The target was the bacterial iron-sulfur cluster assembly protein CyaY: MDDKEFSALAEAALARIEAALEAAEADIDFELAAGGVLEVEFADGSKIVVNRHGVAREIWVAARSGGFHFRWDGNVWRDTRDNAELMDKLSLLASQQAGAQLILR

The starting design was a 65-residue minibinder: QKRRRRRTPADLRLARVVNLTSNFIYHAKRAGEVTEAEVEAFIRRKASPADRKLLMEIARIWINS

Co-folded model of the target and the binder:
């Protein structure tokens, strides 16, 4: 995967996450900055930070429960440790910090 | 409720230092082990005081991931 292909896929992933957060009816604040960093803040003040990592060809997620890394498998972004799909994992992490079920699709 | 999109120069500043910090950690881990002290020194050189608390919080997460 070259830099241009990674950038396009990662940008699409961050845009999808932003759209899913916008569609969710939850008490959360979020902001996608130029440069590919998405900051999410929950009502309790906790955060999730999602950034693309060009050198690693990964999407990195920092959440209260820990750090997660995702790689493109040719079809979806997969967690490098447990193979979970990105939107599924983010739904779980966001639900934990929101104190209620959030489905990001 | 949904609130924000792309914003101010301050938002761009934070995004830049998040990206720099993640790159530093990635390369440092590949070179050997990375310590919190090394990352803190990097953050102090690159980030304004306002951003350092958040950067240290996420850096600690990434060091152990």
């Amino acid at each position: 995967m070259d830099d241009k292909e990674f950038s396009a896929l990662a940008e699409a992933a961050l845009a999808r996450i932003e759209a899913a957060l916008e569609a969710a009816e939850a008490d959360i604040d979020f902001e996608l900055a130029a440069g590919g960093v998405l900051e999410v803040e929950f009502a309790d003040g906790s955060k999730i930070v999602v950034n693309r990592h060009g050198v690693a060809r990964e999407i990195w997620v920092a959440a209260r429960s820990g750090g997660f890394h995702f790689r493109w498998d040719g079809n979806v972004w997969r967690d490098t440790r447990d193979n979970a799909e990105l939107m599924d994992k983010l739904s779980l992490l966001a639900s934990q910090q929101a104190g209620a079920q959030l489905i990001l699709r | 409720q949904k609130r924000r999109r792309r914003r101010t120069p301050a938002d761009l500043r934070l995004a830049r230092v998040v990206n720099l910090t993640s790159n530093f950690i990635y390369h440092a881990k590949r070179a050997g082990e990375v310590t919190e002290a090394e990352v803190e020194a990097f953050i102090r050189r690159k980030a304004s005081p306002a951003d350092r608390k958040l950067l240290m919080e996420i850096a600690r997460i990434w060091i152990n991931s």

The site covered the target's β-sheet and neighbouring loops. The binder's arginine-rich N-terminal tail lay along an acidic edge, near target E18, D29 and E31. Binder helix 1 crossed the sheet from target A34 and V37 to H53 and W60, while helix 3 and the C-terminus covered the area around target V49, A62 and H69. All structures and binding changes here came from a computational model of the interface and were not measured. Each mutant was compared with the reference, meaning the best design up to that point.

## Mutant 1: R7N

With R7N, binding to the target would probably be improved. In the tail, R7 had rested against target E31, whereas the shorter asparagine hydrogen-bonded to the backbone of target A34. That bond may have fixed the tail more precisely than a flexible arginine could. This mutant became the reference.

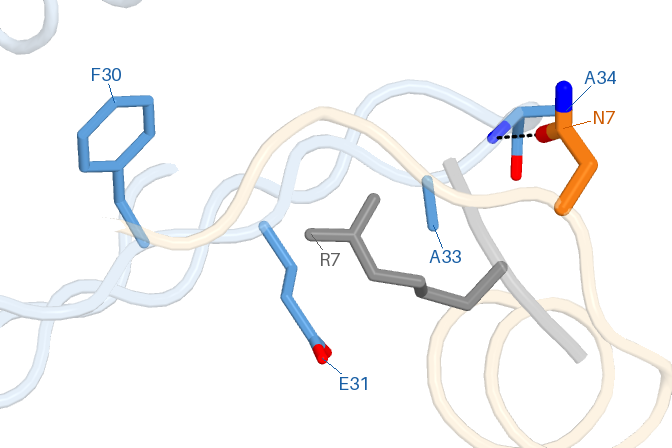
R7N near target F30, E31, A33 and A34, with the old side chain in gray, the new one in orange and target residues in blue. Each close-up shows one of several predicted models, with close polar atoms joined by dashes; the text counts only contacts that most of the models share.

## Mutant 2: K2F and W62A

In terms of predicted binding, K2F with W62A made the binder far inferior to the reference. K2 had contacted target E22 and F30, and W62 in helix 3 had covered target N51, W60 and A62. The mutant could not be placed reliably on the target. Stripping a large aromatic ring from the interface was a plausible cause, though the swaps were not separated. Neither was kept.

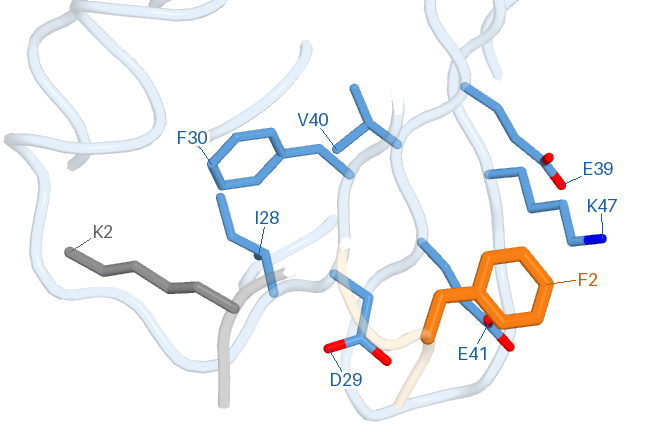
K2F beside target I28, D29 and F30, with the mutant laid onto the reference's pose.

## Mutant 3: K2R

A conservative swap in the tail, K2R, left predicted binding about as it was. Lysine had hydrogen-bonded to the backbone of target E22 and lain against F30, while arginine only grazed target I28 and F30. Those lysine contacts apparently counted for little, and the reference stood.

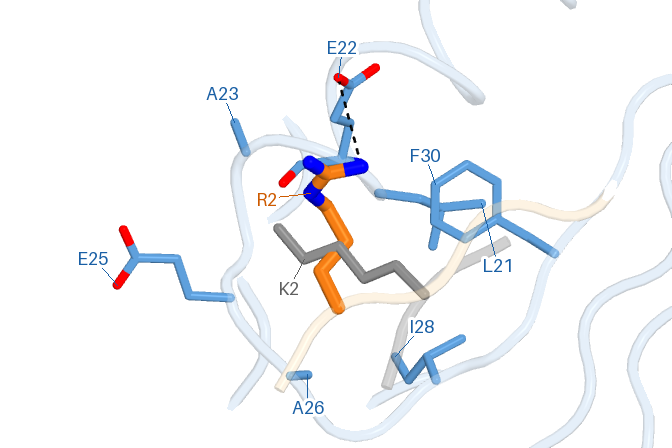
K2R with target E22, I28, F30 and their neighbours.

## Mutant 4: N23I and W62F

For N23I with W62F, computed binding improved relative to the reference. In helix 1, N23 had hardly reached target H53 and V55, but isoleucine packed against both. F62 kept the contacts with target W60 and A62 and traded N51 for V61. Elsewhere, binder N19 gained a hydrogen bond to target N51, and binder I58 lost contact with target A62.

Isoleucine probably suited the nonpolar patch, and the smaller ring may have left target N51 more accessible, but neither swap could be credited alone. Both were carried forward.

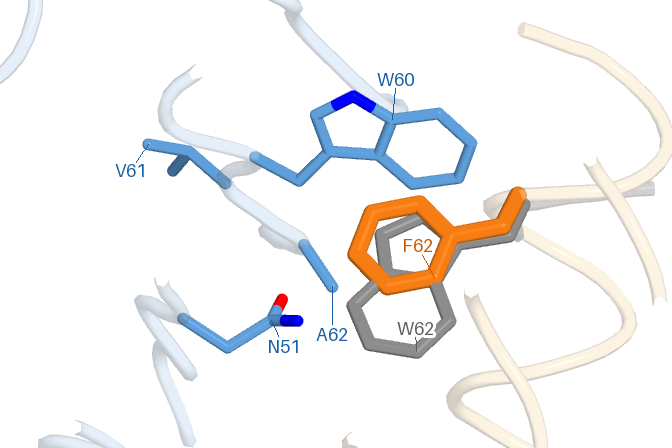
W62F among target N51, W60, V61 and A62.

## Mutant 5: R6G and D11A

With R6G and D11A together, binding would probably be strengthened. D11, in helix 1, had held its carboxylate close to that of target E31; alanine removed the like-charge pairing and only brushed target E31 and A33. R6 had scarcely met target E31, and glycine lay lightly along target E31 to A34. Relief of repulsion, a more adaptable tail backbone, or both could explain the gain. The pair entered the reference.

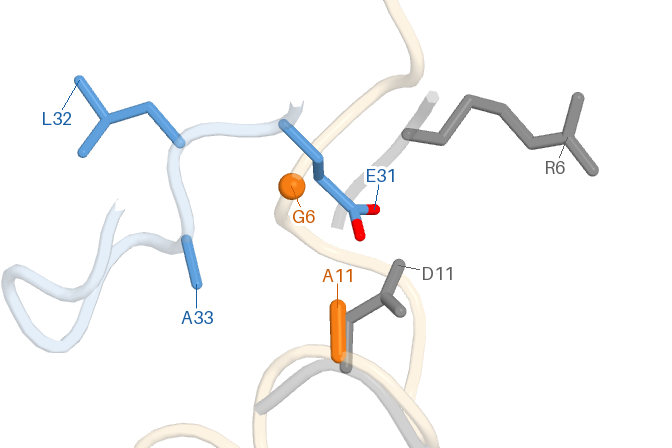
R6G and D11A beside target E31, L32 and A33, with the old binder laid onto the new pose.

## Mutant 6: Q1Y and I61W

As far as modelled binding went, Q1Y with I61W left the binder far behind the reference. Q1 had hydrogen-bonded to the backbone of target L21, E22 and A24, at the end of a helix, and packed against E22 and F30. Tyrosine lay against target D27 instead. In helix 3, W61 still touched target G66 but lost isoleucine's contact with A62. Either ring may have been too bulky for its place, and both were dropped.

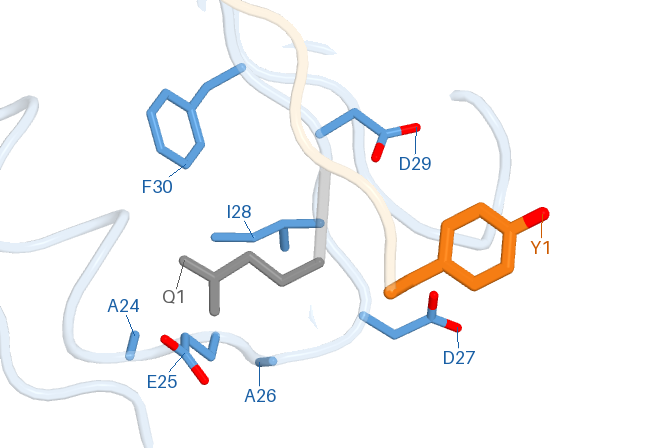
Q1Y and the target stretch from A24 to F30.

## Mutant 7: K2R

The K2R swap, made on the newer reference, left expected binding essentially as it was. By now K2 paired its backbone with target I28 and F30, much like an added strand, and also contacted D29. Arginine preserved this and added a salt bridge to target D29, while binder Q1 gained contacts with target E25 and A26. The additions brought no clear benefit, perhaps because water competes well for exposed polar groups. K2 stayed.

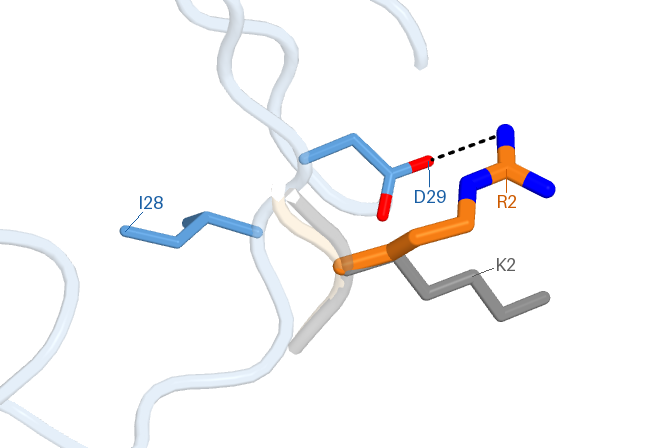
K2R next to target I28 and D29.

## Mutant 8: V18A and Y26S

For V18A with Y26S, predicted binding deteriorated sharply. Both swaps shrank the face of helix 1. V18 had sat on target V37 and N51, which alanine hardly reached. Y26 had spread over target H53, V55, A56 and W60, whereas serine offered only a hydrogen bond to H53. Binder F62 gained contacts with target G67 and H69, but binder S65 lost its bond to that histidine. Lost nonpolar packing was the likely cause, with each swap's share unknown. The reference was retained.

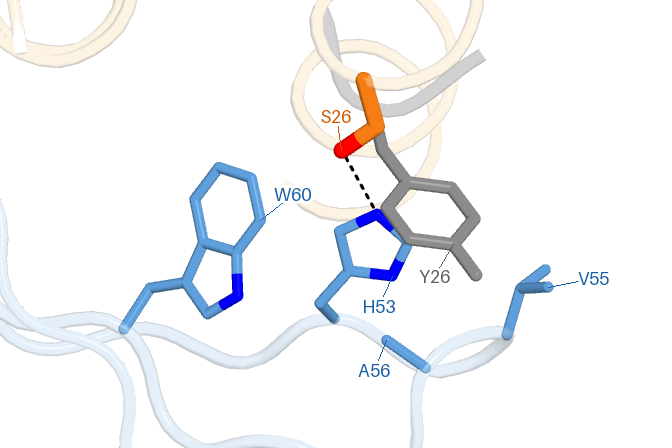
Y26S with target H53, V55, A56 and W60.

## Mutant 9: K2R and L12Q

With K2R and L12Q, binding would probably be untouched. R2 kept the backbone pairing with target I28 and still lay against D29, but no longer paired with F30. In helix 1, L12 had leaned on target A34, and glutamine found no lasting partner. Since K2R alone had been neutral, the leucine contact seemed dispensable. Neither swap was adopted.

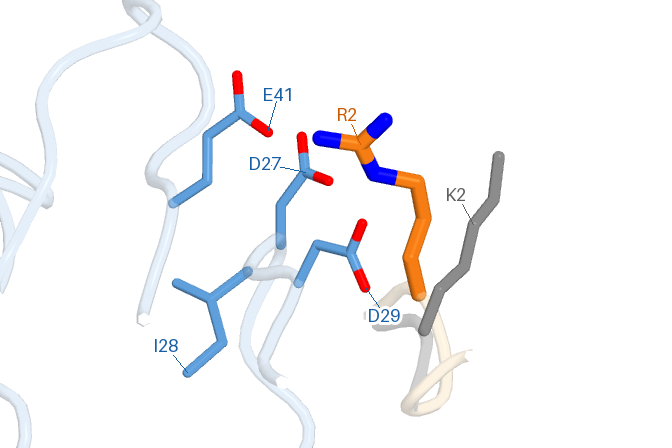
K2R near target D27, I28, D29 and E41.

## Mutant 10: R5D

In terms of computed binding, R5D made the binder superior to the reference. Local contacts did not explain this, as both side chains merely skimmed target E31. The gains appeared along the tail: binder Q1 paired its backbone with target A26, binder R3 formed a salt bridge with target E22, and binder R4 formed one with target E39. An aspartate amid so much positive charge may have helped orient its neighbours. This mutant became the reference.

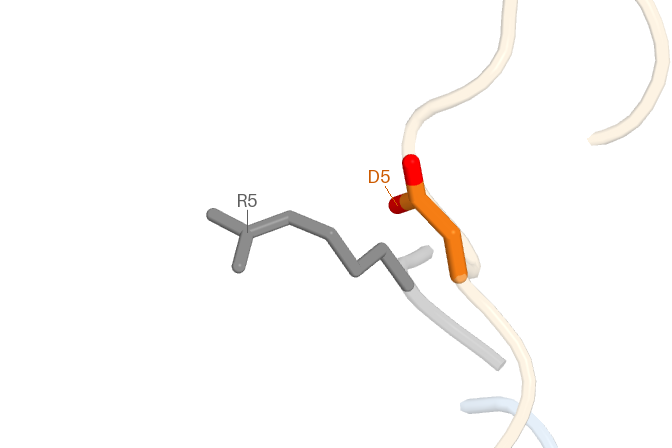
R5D, with no target residue close enough to be drawn.

## Mutant 11: Q1V and G6M

A hydrophobic pair of tail swaps, Q1V and G6M, greatly weakened predicted binding. Valine packed against target L21, E22, I28 and F30 and kept the backbone pairing with A26, but lacked glutamine's bonds to the backbone of target E22 and A24. Methionine pressed on target L32. Hydrogen bonds from binder K2 to target D29 and from binder I23 to target H53 also disappeared, suggesting that one or both swaps disturbed the binder's seating. Both were discarded.

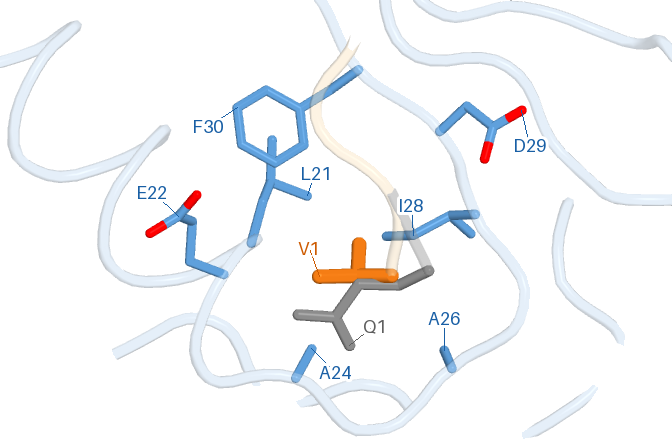
Q1V among target L21, E22, A26, I28 and F30.

## Mutant 12: G6W

For G6W alone, modelled binding fell far below the reference. Tryptophan packed against target E31, where glycine had only skirted the strand. Meanwhile binder R4 lost its salt bridge to target E39, and binder N19 and I23 lost their hydrogen bonds to target N51 and H53, respectively. Bulk here, or the loss of glycine's backbone freedom, seemed to unsettle both the tail and helix 1, a reading that also fitted the arginine and methionine variants. G6 remained.

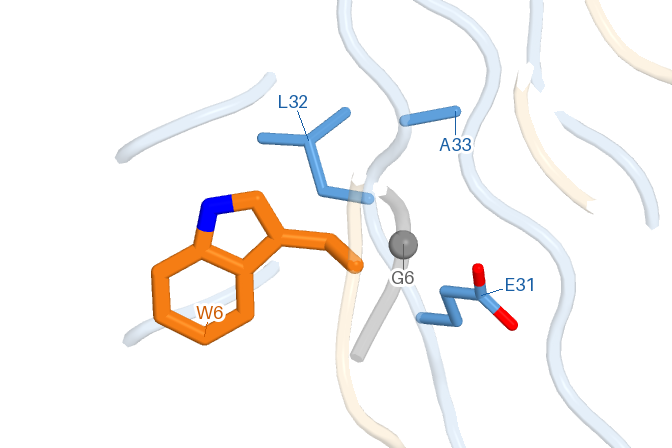
G6W beside target E31, L32 and A33.

## Mutant 13: I61V and S65R

With I61V and S65R, binding would probably be much the same. Valine held isoleucine's contacts with target A62 and G66 and added G67. At the C-terminus, arginine gave up serine's hydrogen bond to target H69 but bonded to G67, T80 and R81, bringing its positive charge near that of target R81. Binder I58 and F62 gained packing, while binder K2 and I23 lost hydrogen bonds. Gains and penalties may have cancelled, and the reference was unchanged.

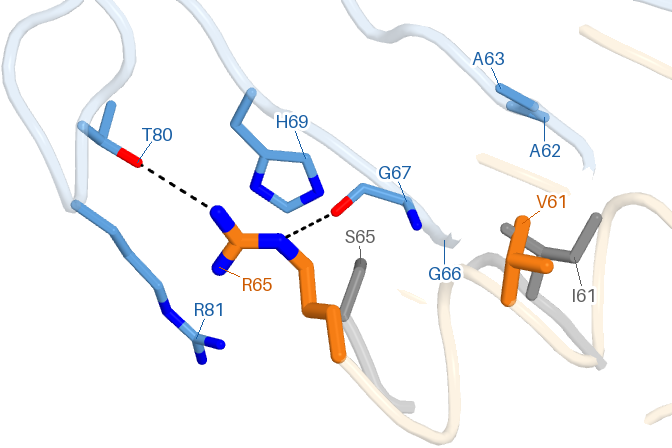
I61V and S65R with target A62, G66, G67, H69, T80 and R81.

## Mutant 14: R3Y and N19D

Judged by predicted binding, R3Y with N19D made the binder inferior to the reference. Tyrosine still lay against target E18 and F30 and hydrogen-bonded to E18, but could not replace arginine's salt bridges to target E18 and E22. N19, in helix 1, had bonded to target N51 and the backbone of G35; aspartate, which lacks the amide's hydrogen-bond donor, only grazed target R52. Binder Q1, R4 and N7 also lost polar contacts. Either swap could have been responsible, and neither was kept.

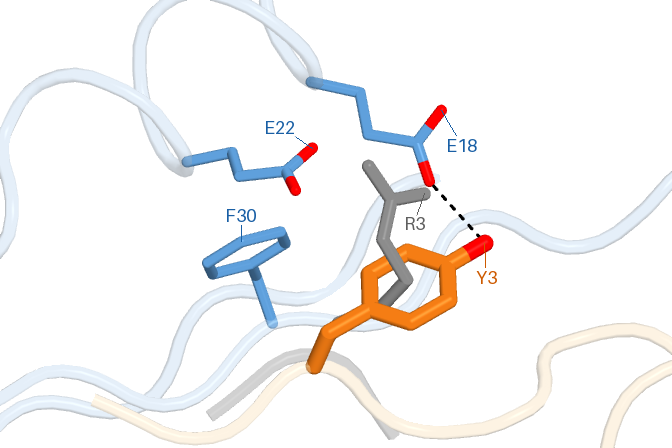
R3Y near target E18, E22 and F30.

## Mutant 15: Q1E

An acidic swap at the N-terminus, Q1E, left computed binding about level. Glutamate lost the hydrogen bonds to the backbone of target E22 and A24 but kept the packing against I28 and F30 and the pairing with A26. Binder R4 gained a salt bridge to target D29. Glutamine's side-chain bonds thus seemed inessential, so their loss alone was unlikely to explain the mutants carrying Q1Y or Q1V. Q1 stayed.

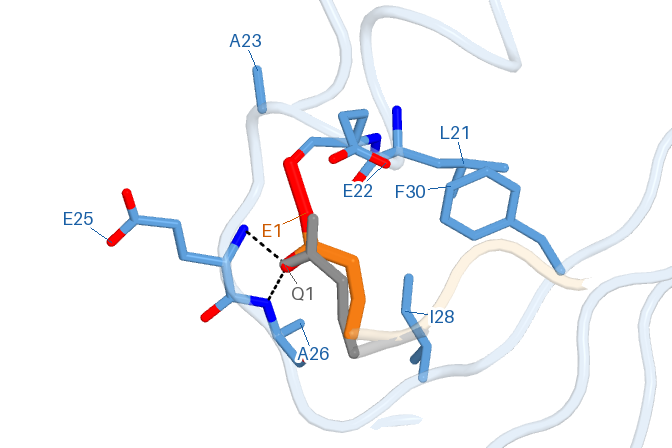
Q1E with target E22, A26, I28, F30 and their neighbours.

## Mutant 16: L54Y

For L54Y, expected binding persisted nearly unchanged. In helix 3, leucine had been almost out of reach of target E39 and K47. Tyrosine packed against both and hydrogen-bonded to E39, and binder R4 again bridged to target D29. The cost of displacing water from charged residues may have offset the new contacts. The swap was not carried forward.

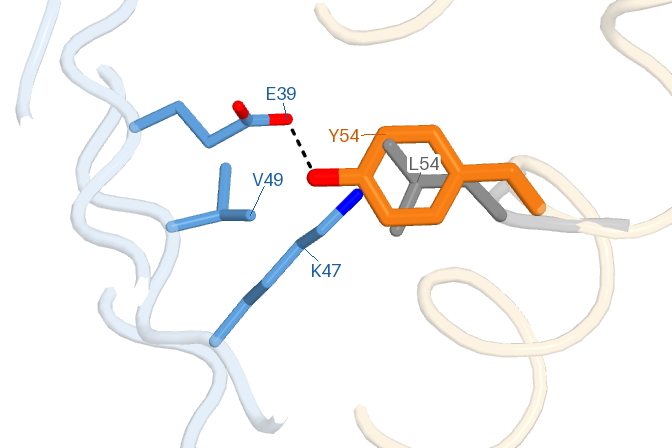
L54Y next to target E39, K47 and V49.

## Mutant 17: R4H

With R4H, binding would probably be unaffected. Histidine lost arginine's salt bridges to target E31, E39 and E41, but hydrogen-bonded to D29 and preserved the backbone pairing with F30. The tail's main chain apparently mattered more here than the charge. The reference kept R4.

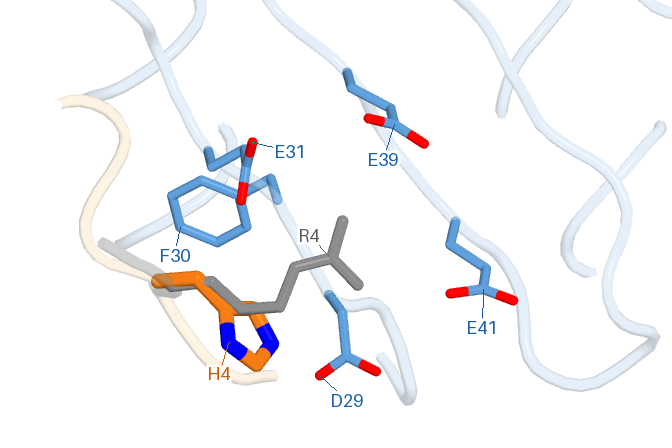
R4H among target D29, F30, E31, E39 and E41.

## The best design and what the target wants

The best design was mutant 10, which carried R5D, R6G, R7N, D11A, N23I and W62F: QKRRDGNTPAALRLARVVNLTSIFIYHAKRAGEVTEAEVEAFIRRKASPADRKLLMEIARIFINS

Its interface was confidently modelled, and its predicted binding was far better than that of the start.

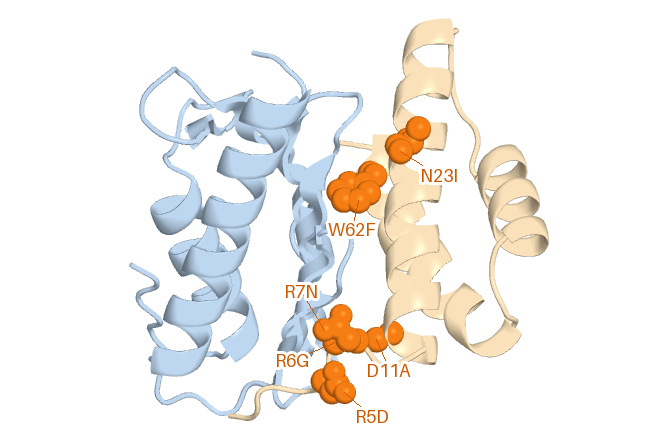
The whole final complex, with the target in pale blue, the binder in pale orange and the side chains that differ from the start as orange spheres.

The predictions favored a nonpolar core across the sheet: binder A15 and V18 against target V37, binder I23 and an aromatic Y26 around target H53 and V55, and binder I58, I61 and F62 over target V49, W60, A62 and G66. A compact aliphatic residue suited position 61, and an aromatic ring position 62. Neutral polar side chains at binder N7, N19 and S22 supplied hydrogen bonds to target A34, G35 and N51.

Along the acidic edge, the predictions favored a tail pairing its backbone with target A26, I28 and F30, with binder R3 facing target E18 and E22, aspartate at position 5 and glycine at 6. More positive charge was not automatically better, and binder positions 1, 2, 4, 12, 54 and 65 each tolerated a substitution. The clearest thing to avoid was bulk at position 6. On the less direct evidence of paired swaps, the predictions also disfavored acids at binder positions 11 and 19, and small side chains at 18, 26 and 62.